# Tuning a minibinder against a DUF3783 protein

The target was a DUF3783 domain-containing protein from Pseudobutyrivibrio.

Target sequence: MKVYVYNLMFNKIAAATKACSAVGAELVTISKDDIHKSVEHIIGEAKNPKPMKDSSDVITELMIFDGFTSDSLDVFLDAYKQTKAPAIVYKAMVTPINKKWSLTYLYSHLVNEAGH

Starting binder: SNEEVIEELRRVVENPASLLFVVAAKYMINDPVSEPRKMVKAFKRDFEENEEHMKMLLDLEDLKRIRKVAKKIPDPEKRELFLEIIDFVIKKLQ

The predicted pose of the binder on its target:
Amino acid sequence: MKVYVYNLMFNKIAAATKACSAVGAELVTISKDDIHKSVEHIIGEAKNPKPMKDSSDVITELMIFDGFTSDSLDVFLDAYKQTKAPAIVYKAMVTPINKKWSLTYLYSHLVNEAGH
Amino acid sequence: SNEEVIEELRRVVENPASLLFVVAAKYMINDPVSEPRKMVKAFKRDFEENEEHMKMLLDLEDLKRIRKVAKKIPDPEKRELFLEIIDFVIKKLQ
């Protein structure tokens, strides 16, 4: 299990590392240079795949979960909440469909789902 | 090697929130980006904006153990920048 984060403030990174420990996950930071690459490239499942969908938008912050179940995600989110860190609004589990998207397109999709 | 230092940093951390500094070390030691001073500046700004929360999450004894291991970082410029972060935090937690 891995948790990938982009553009998080360091207090949220500290809280996320504590929550990762509660579920046995590793926290990984995403480089700004990788935001137009596919999610499957970012998580190391494919060499330099061209994303099926891309966006040019800015990502304010993003957290994605690779190898999680609904139960392990709930444990992570509860542990994160117990740190009293501010919530991370844009979160997604990696899926067979969204891993083909760029990180920027995934972010835009989450913003649309939230009605923002 | 860099990987040996990073793994030793991971091993000496007792409070999981202090693993933040393993993440920071990976960026500074292995980062091809030429601007590690911008990261140090951003870290200090973020810390000061959230100082009470960071003090609640972090453990001084972990920072002292991290400092000992950080002296083994091979690149002297990156070692000094990382120690600058660690010493800044130690001063805040005292």
């Amino acid at each position: 299990m891995k948790v990938y984060v982009y553009n998080l403030m360091f207090n949220k990174i500290a809280a996320a590392t504590k929550a990762c420990s509660a579920v046995g996950a590793e926290l990984v930071t995403i480089s700004k240079d990788d935001i137009h690459k596919s999610v499957e490239h970012i998580i190391g499942e494919a060499k330099n795949p061209k994303p099926m969908k891309d966006s040019s938008d800015v990502i304010t912050e993003l957290m994605i979960f690779d190898g999680f179940t609904s139960d392990s995600l709930d444990v992570f989110l509860d542990a994160y909440k117990q740190t009293k860190a501010p919530a991370i609004v844009y979160k997604a589990m990696v899926t067979p469909i969204n891993k083909k998207w760029s990180l920027t397109y995934l972010y835009s999709h989450l913003v649309n789902e939230a009605g923002h | 090697s860099n990987e040996e230092v990073i793994e030793e940093l991971r091993r000496v951390v007792e409070n999981p929130a202090s693993l933040l500094f393993v993440v920071a070390a990976k960026y500074m030691i292995n980062d091809p980006v030429s601007e590690p001073r911008k990261m140090v500046k951003a870290f200090k700004r973020d810390f000061e904006e959230n100082e009470e929360h960071m003090k609640m999450l972090l453990d001084l004894e972990d920072l002292k153990r991290i400092r000992k291991v950080a002296k083994k970082i091979p690149d002297p410029e990156k070692r000094e920048l990382f120690l600058e972060i660690i010493d800044f935090v130690i001063k805040k937690l005292q």

All structures and binding effects here were computed rather than measured, so they may be mistaken.

## The helices facing target Phe10 and Asn11

The starting binder served as the initial working design, and the first mutations were L20Y/N50T. Binder Leu20, on helix 2, lay against target Phe10, Ile13 and Ala14, while Asn50, on helix 3, hydrogen-bonded to target Asn11. The pair was predicted to be strongly affinity-reducing. No reliable bound structure emerged, so crowding by tyrosine and loss of the hydrogen bond were only possible explanations.

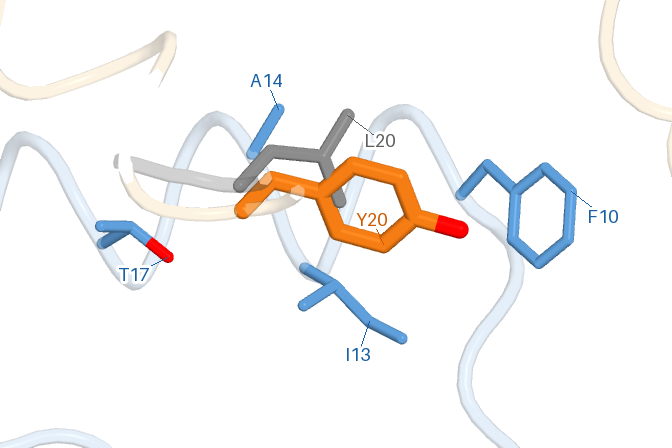
L20Y beside target Phe10, Ile13, Ala14 and Thr17, with the old side chain gray, the new one orange and target residues blue. Throughout, dashed lines are the polar contacts of just the one model drawn; some don't hold up in repeat predictions, and the text doesn't count them.

D46V/E49L replaced two binder acids. Asp46 touched target Met9 and Phe10 and hydrogen-bonded to the Phe10 backbone, while Glu49 only grazed Met9. Against the working design, predicted binding was far weaker. The binder could not be placed with confidence, but valine cannot make a side-chain hydrogen bond, which may have mattered.

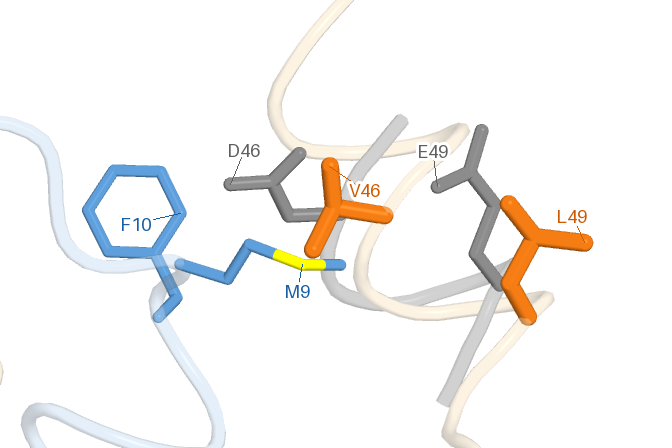
D46V/E49L beside target Met9 and Phe10.

F43M/L57M changed binder Phe43, which rested on target Phe10, and Leu57, which brushed target Asn11, Ala14, Ala15 and Thr83. This left a weaker binder in the prediction. Its placement was uncertain, and neither mutation could be singled out.

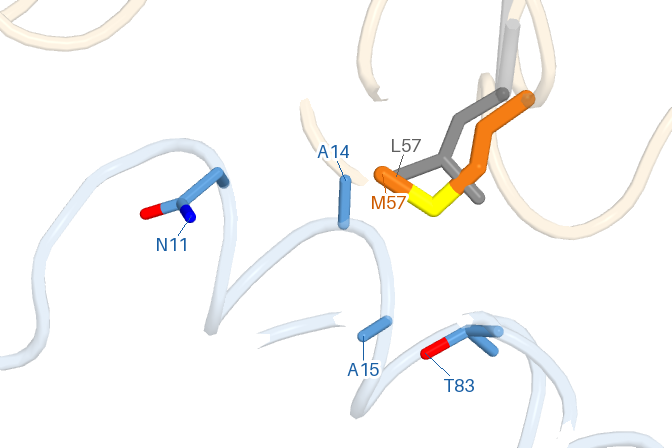
L57M among target Asn11, Ala14, Ala15 and Thr83.

L20Y/Y27L altered binder Leu20, on the target's Phe10, Ile13 and Ala14 patch, and Tyr27, which just reached target Thr29. This variant was expected to bind far less tightly than the working design. It gave no dependable complex, and suspicion fell on the bulky tyrosine it shared with L20Y/N50T.

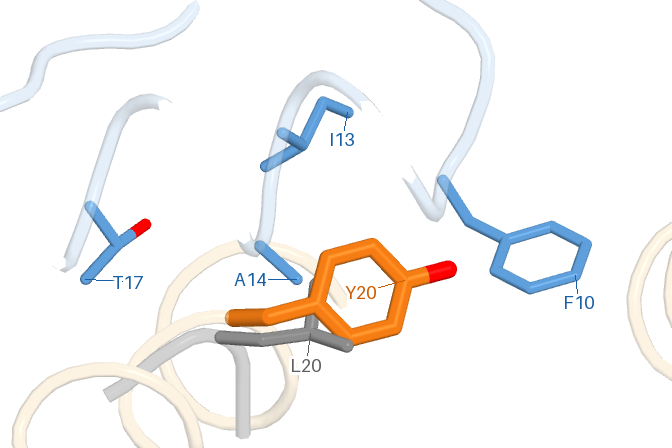
L20Y facing target Phe10, Ile13, Ala14 and Thr17.

D46E/H53N lengthened binder Asp46, beside target Met9 and Phe10, and replaced His53, which hydrogen-bonded to the target's Thr83 backbone and touched its Lys84 and Ala85. The pair was computed to be strongly affinity-enhancing and joined the working design.

Glu46 kept the aspartate's contacts. Asn53 gave up target Lys84 but held the Thr83 bond and added another to target Asn11, while binder Val23 gained contact with target Ile13. An amide bridging two parts of the target plausibly helped, though the longer acid may also have contributed.

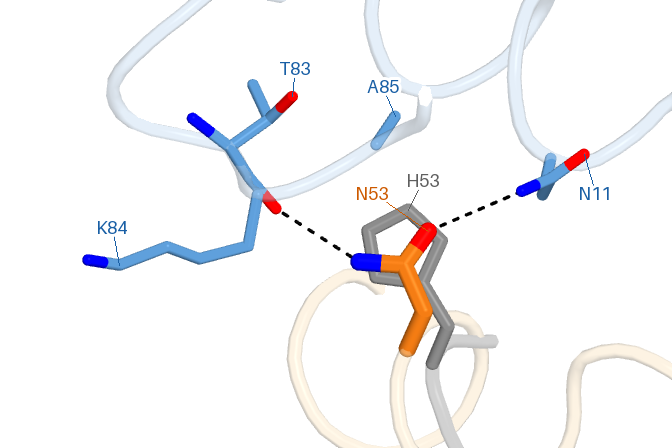
H53N among target Asn11, Thr83, Lys84 and Ala85.

E49R reversed the charge of binder Glu49, which hardly touched target Met9. Predicted binding was far weaker than the working design's, with no trustworthy bound arrangement. So faint an original contact did not explain the loss.

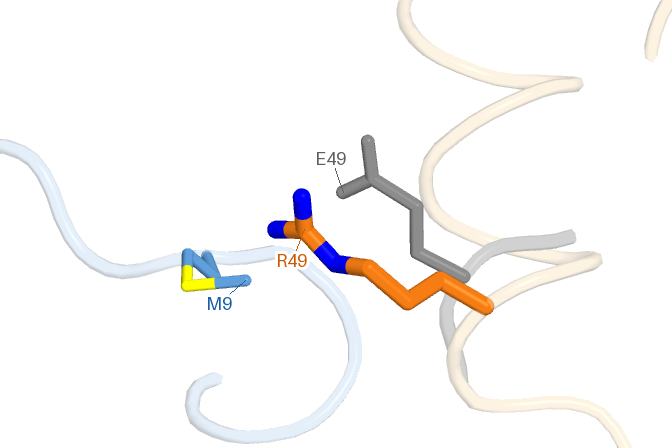
E49R beside target Met9.

A24I enlarged binder Ala24, which had no consistent contact with the target. It made for a stronger predicted binder and was carried forward. Ile24 reached target Phe10, probably burying more of that hydrophobic ring than alanine's methyl group could.

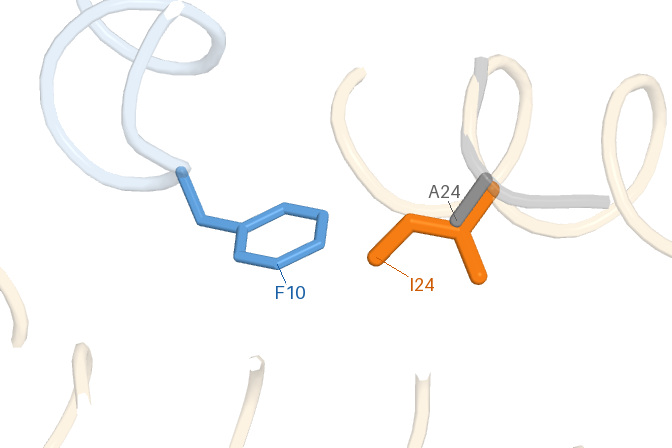
A24I beside target Phe10.

L20K/N50S revisited binder Leu20, against target Phe10, Ile13 and Ala14, and Asn50, bonded to target Asn11. The variant was modelled as binding far less tightly and had no convincing docked position. A charge on a greasy patch would be costly, and serine may have been too short for the hydrogen bond.

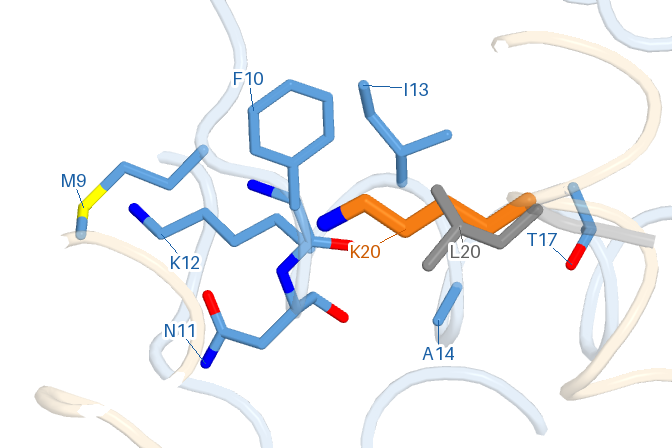
L20K laid onto the earlier design's pose, with target Met9, Phe10, Asn11, Lys12, Ile13, Ala14 and Thr17.

## The hydrophobic patch and its borders

A42R extended binder Ala42, which skimmed target Phe10. It was predicted to be affinity-neutral and was set aside. Arg42 lay against Phe10 and hydrogen-bonded to the target's Leu8 backbone, but the cost of immobilizing a flexible, well-hydrated side chain may have offset those contacts.

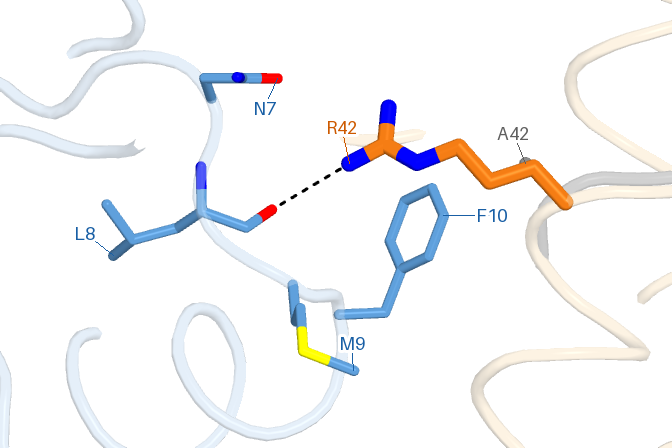
A42R beside target Asn7, Leu8, Met9 and Phe10.

L57F put a ring in place of binder Leu57, which by now rested on target Thr83. Compared with the working design, computed binding was far weaker. Phe57 still touched Thr83, and binder Glu35 gained a salt bridge to target Lys32. However, binder Asn53 lost its hold on target Thr83 and Ala85, and binder Ala17 left target Ala14. The larger ring may have pushed nearby contacts apart.

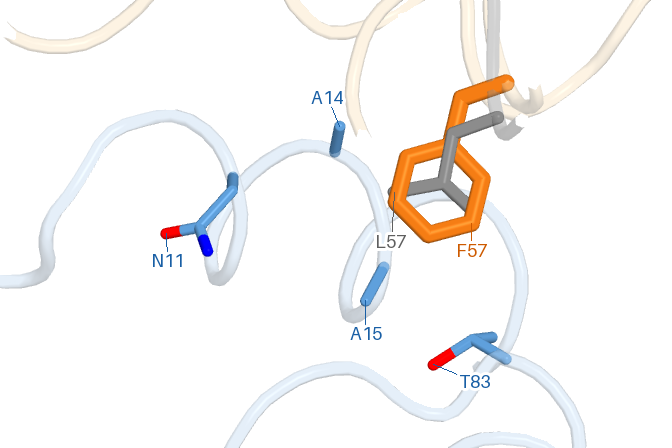
L57F among target Asn11, Ala14, Ala15 and Thr83.

L20F/V33P changed binder Leu20, on the hydrophobic patch, and Val33, a loop residue touching target Asp33. The result was a much weaker predicted binder. Phe20 kept leucine's partners, while Pro33 lost contact. Binder Pro16, Ala17 and Leu19 lost interactions with target Ala14 or Thr17, despite gains elsewhere that included a salt bridge from binder Lys26 to target Glu26. The ring perhaps shifted helix 2, although proline could have shared the blame.

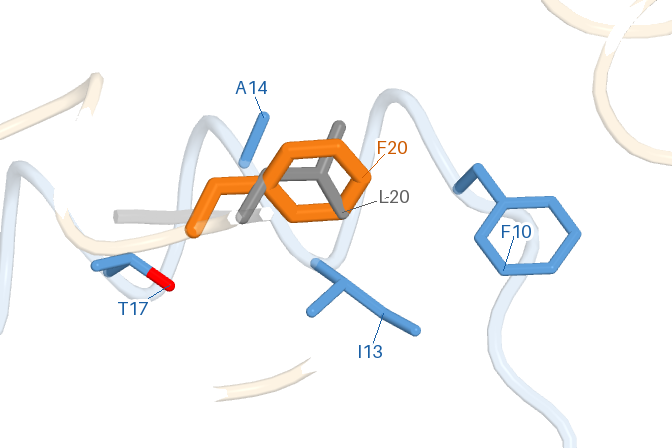
L20F facing target Phe10, Ile13, Ala14 and Thr17.

M54T/M56L replaced binder Met54, against target Phe10 and Asn11, and Met56, against target Thr83 and Lys84. This variant was predicted to bind much less tightly. Thr54 only grazed Asn11, Leu56 made no lasting contact, and binder Asn53 lost target Asn11 and Ala85, though binder Tyr27 gained target Thr29. The branched replacements seemed to lack methionine's reach.

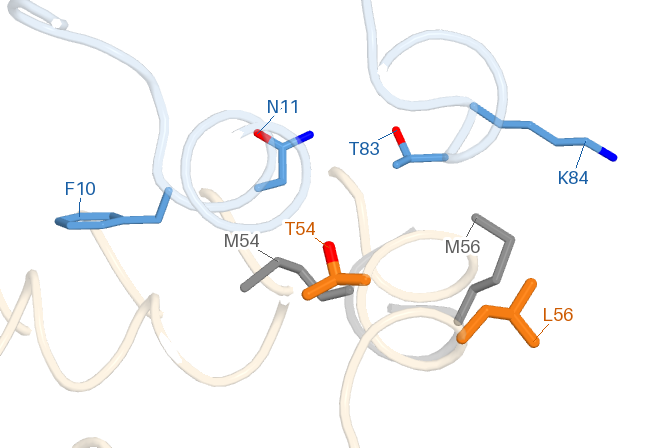
M54T/M56L with target Phe10, Asn11, Thr83 and Lys84.

E49L removed the charge from binder Glu49, at the fringe of target Met9. It came out affinity-neutral in the prediction and was not kept. Leu49 stayed equally peripheral, and binder Asn50 lost its hydrogen bond to target Asn11. The acid thus looked dispensable, suggesting that arginine itself was the trouble in E49R, and valine in D46V/E49L.

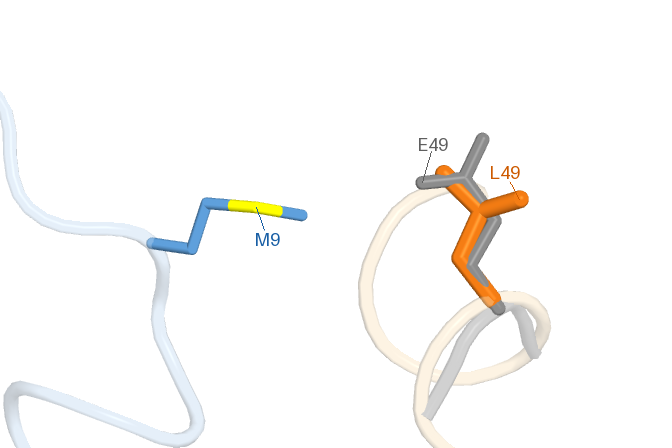
E49L beside target Met9.

M39I/M54L swapped two binder methionines that touched target Phe10, with Met54 also meeting target Asn11. Against the working design, modelled binding was weaker. Ile39 fell out of contact and Leu54 kept only Asn11, so poorer coverage of Phe10 was a likely cause.

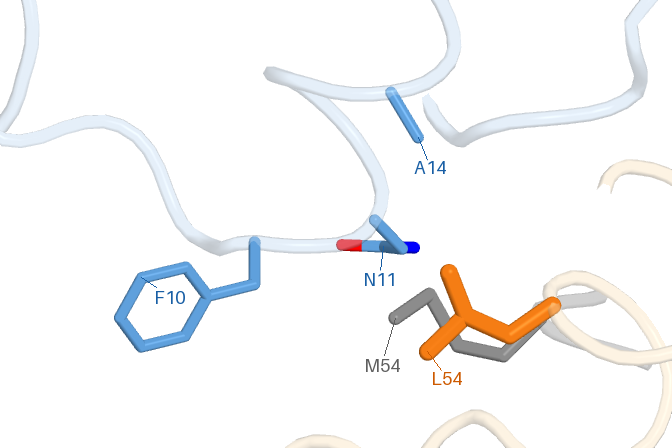
M54L with target Phe10, Asn11 and Ala14.

Y27Q/A42R changed binder Tyr27, now without a stable target partner, and Ala42, at the edge of target Phe10. It produced a stronger predicted binder and became the working design.

Arg42 again met Phe10 and bonded to the target's Leu8 backbone, while Gln27 brushed target Thr29. In the binder's loop, Asp31 gained a hydrogen bond to target Ser31, and Glu35 a salt bridge to target Lys32. Binder Val23 picked up target Leu27, although binder Ala17 and Met39 lost packing. Since A42R alone had been neutral, glutamine probably made the difference, by itself or with arginine, perhaps by letting the loop settle closer.

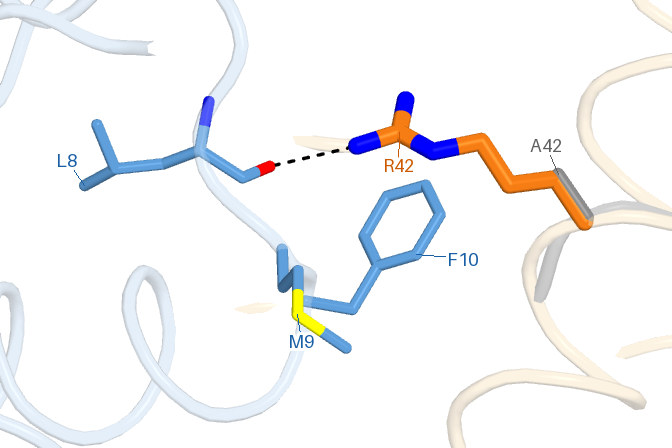
A42R beside target Leu8, Met9 and Phe10.

## Along the target helix near Thr17

L19D/F43I altered binder Leu19, against target Thr17, and Phe43, against target Phe10. The variant was expected to bind less tightly. Both replacements kept those partners, but binder Arg42 moved its hydrogen bond from target Leu8 to Asn7, and binder Asn53 lost its bond to target Asn11. A partly buried charge or a poorer fit around Phe10 could have been responsible.

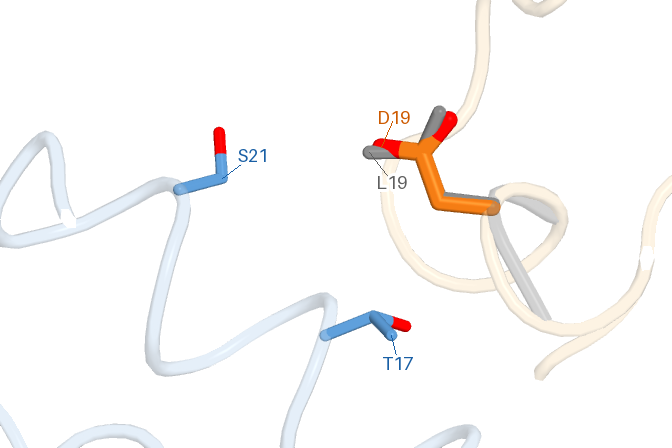
L19D beside target Thr17 and Ser21.

L20M/V33P replaced binder Leu20, on target Phe10, Ile13 and Ala14, and Val33, on target Lys32 and Asp33. The pair was computed to be affinity-neutral and was not adopted. Met20 covered the same patch and Pro33 lost contact. Elsewhere, the binder gained packing on target Phe10 and Ala14 but lost contacts with Thr17 and Ile13. Proline's tolerance here implicated phenylalanine in L20F/V33P, though the working design had changed since then.

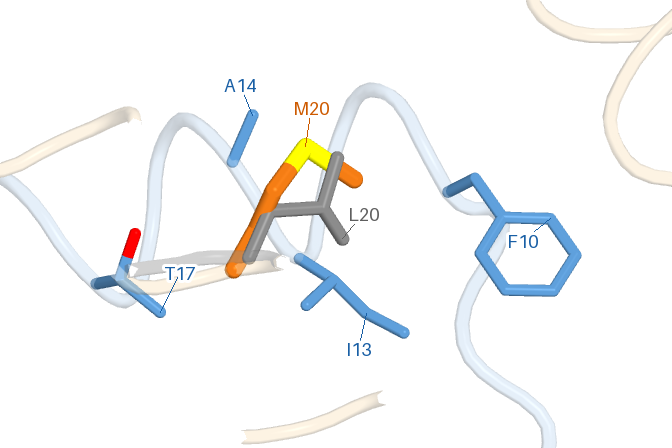
L20M facing target Phe10, Ile13, Ala14 and Thr17.

A17R/L19V changed binder Ala17, lightly touching target Ala14, Thr17 and Lys18, and Leu19, against target Thr17. This left a far weaker binder in the prediction. Val19 kept its contact, but Arg17 pressed against target Lys18, where the positive charges probably repelled. Hydrogen bonds from binder Asn50 to target Asn11 and from binder Asn53 to target Thr83 also disappeared.

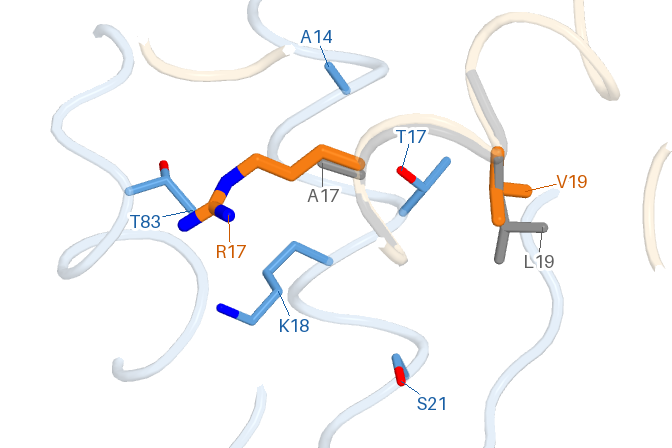
A17R/L19V with target Ala14, Thr17, Lys18, Ser21 and Thr83.

A17L put an uncharged side chain at binder Ala17, close to target Ala14, Thr17 and Lys18. This variant was predicted to bind less tightly than the working design. Leu17 settled against Ala14 and Lys18, yet the same hydrogen bonds from binder Asn50 and Asn53 were lost. Bulk here apparently disturbed helix 3's fit even without a charge.

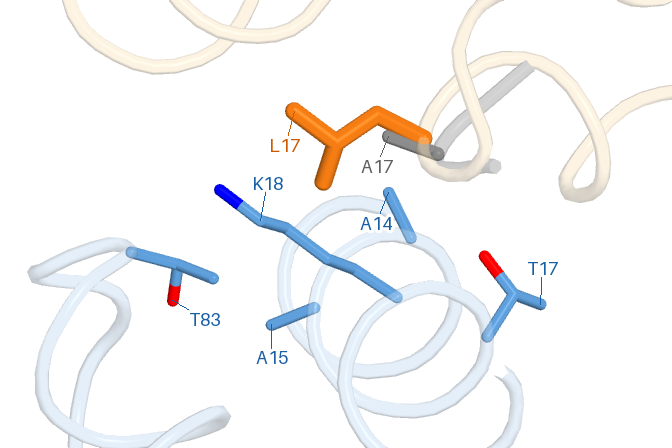
A17L with target Ala14, Ala15, Thr17, Lys18 and Thr83.

## The whole interface

The best design carried A24I/Y27Q/A42R/D46E/H53N. It had a confidently modelled interface and was predicted to bind far better than the start.

Final sequence: SNEEVIEELRRVVENPASLLFVVIAKQMINDPVSEPRKMVKRFKREFEENEENMKMLLDLEDLKRIRKVAKKIPDPEKRELFLEIIDFVIKKLQ

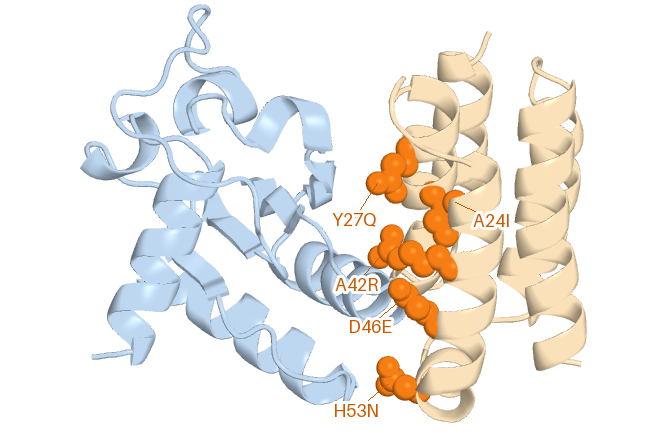
The final complex, with the target pale blue, the binder pale orange and side chains that differ from the start as orange spheres.

For this target, the predictions favored nonpolar cover around its Phe10, Ile13 and Ala14. The binder supplied that with leucine at 20 (methionine appeared tolerable), isoleucine at 24 and phenylalanine at 43. Beside them, the favored polar set was Glu46 bonding to the target's Phe10 backbone, Asn50 to target Asn11, and Asn53 bridging target Asn11 and Thr83, supported by binder Met54, Met56 and Leu57. At the edges, binder Gln27 and Arg42 were favored together, accompanied by loop contacts to target Ser31 and Lys32.

The predictions argued against bulk at binder position 17, arginine at 49 and phenylalanine at 57. Less directly, paired mutations argued against rings or lysine at 20, valine at 46 and shorter replacements for the interface methionines. Added contact tended to be favored only when the hydrogen bonds around target Asn11 and Thr83 survived it.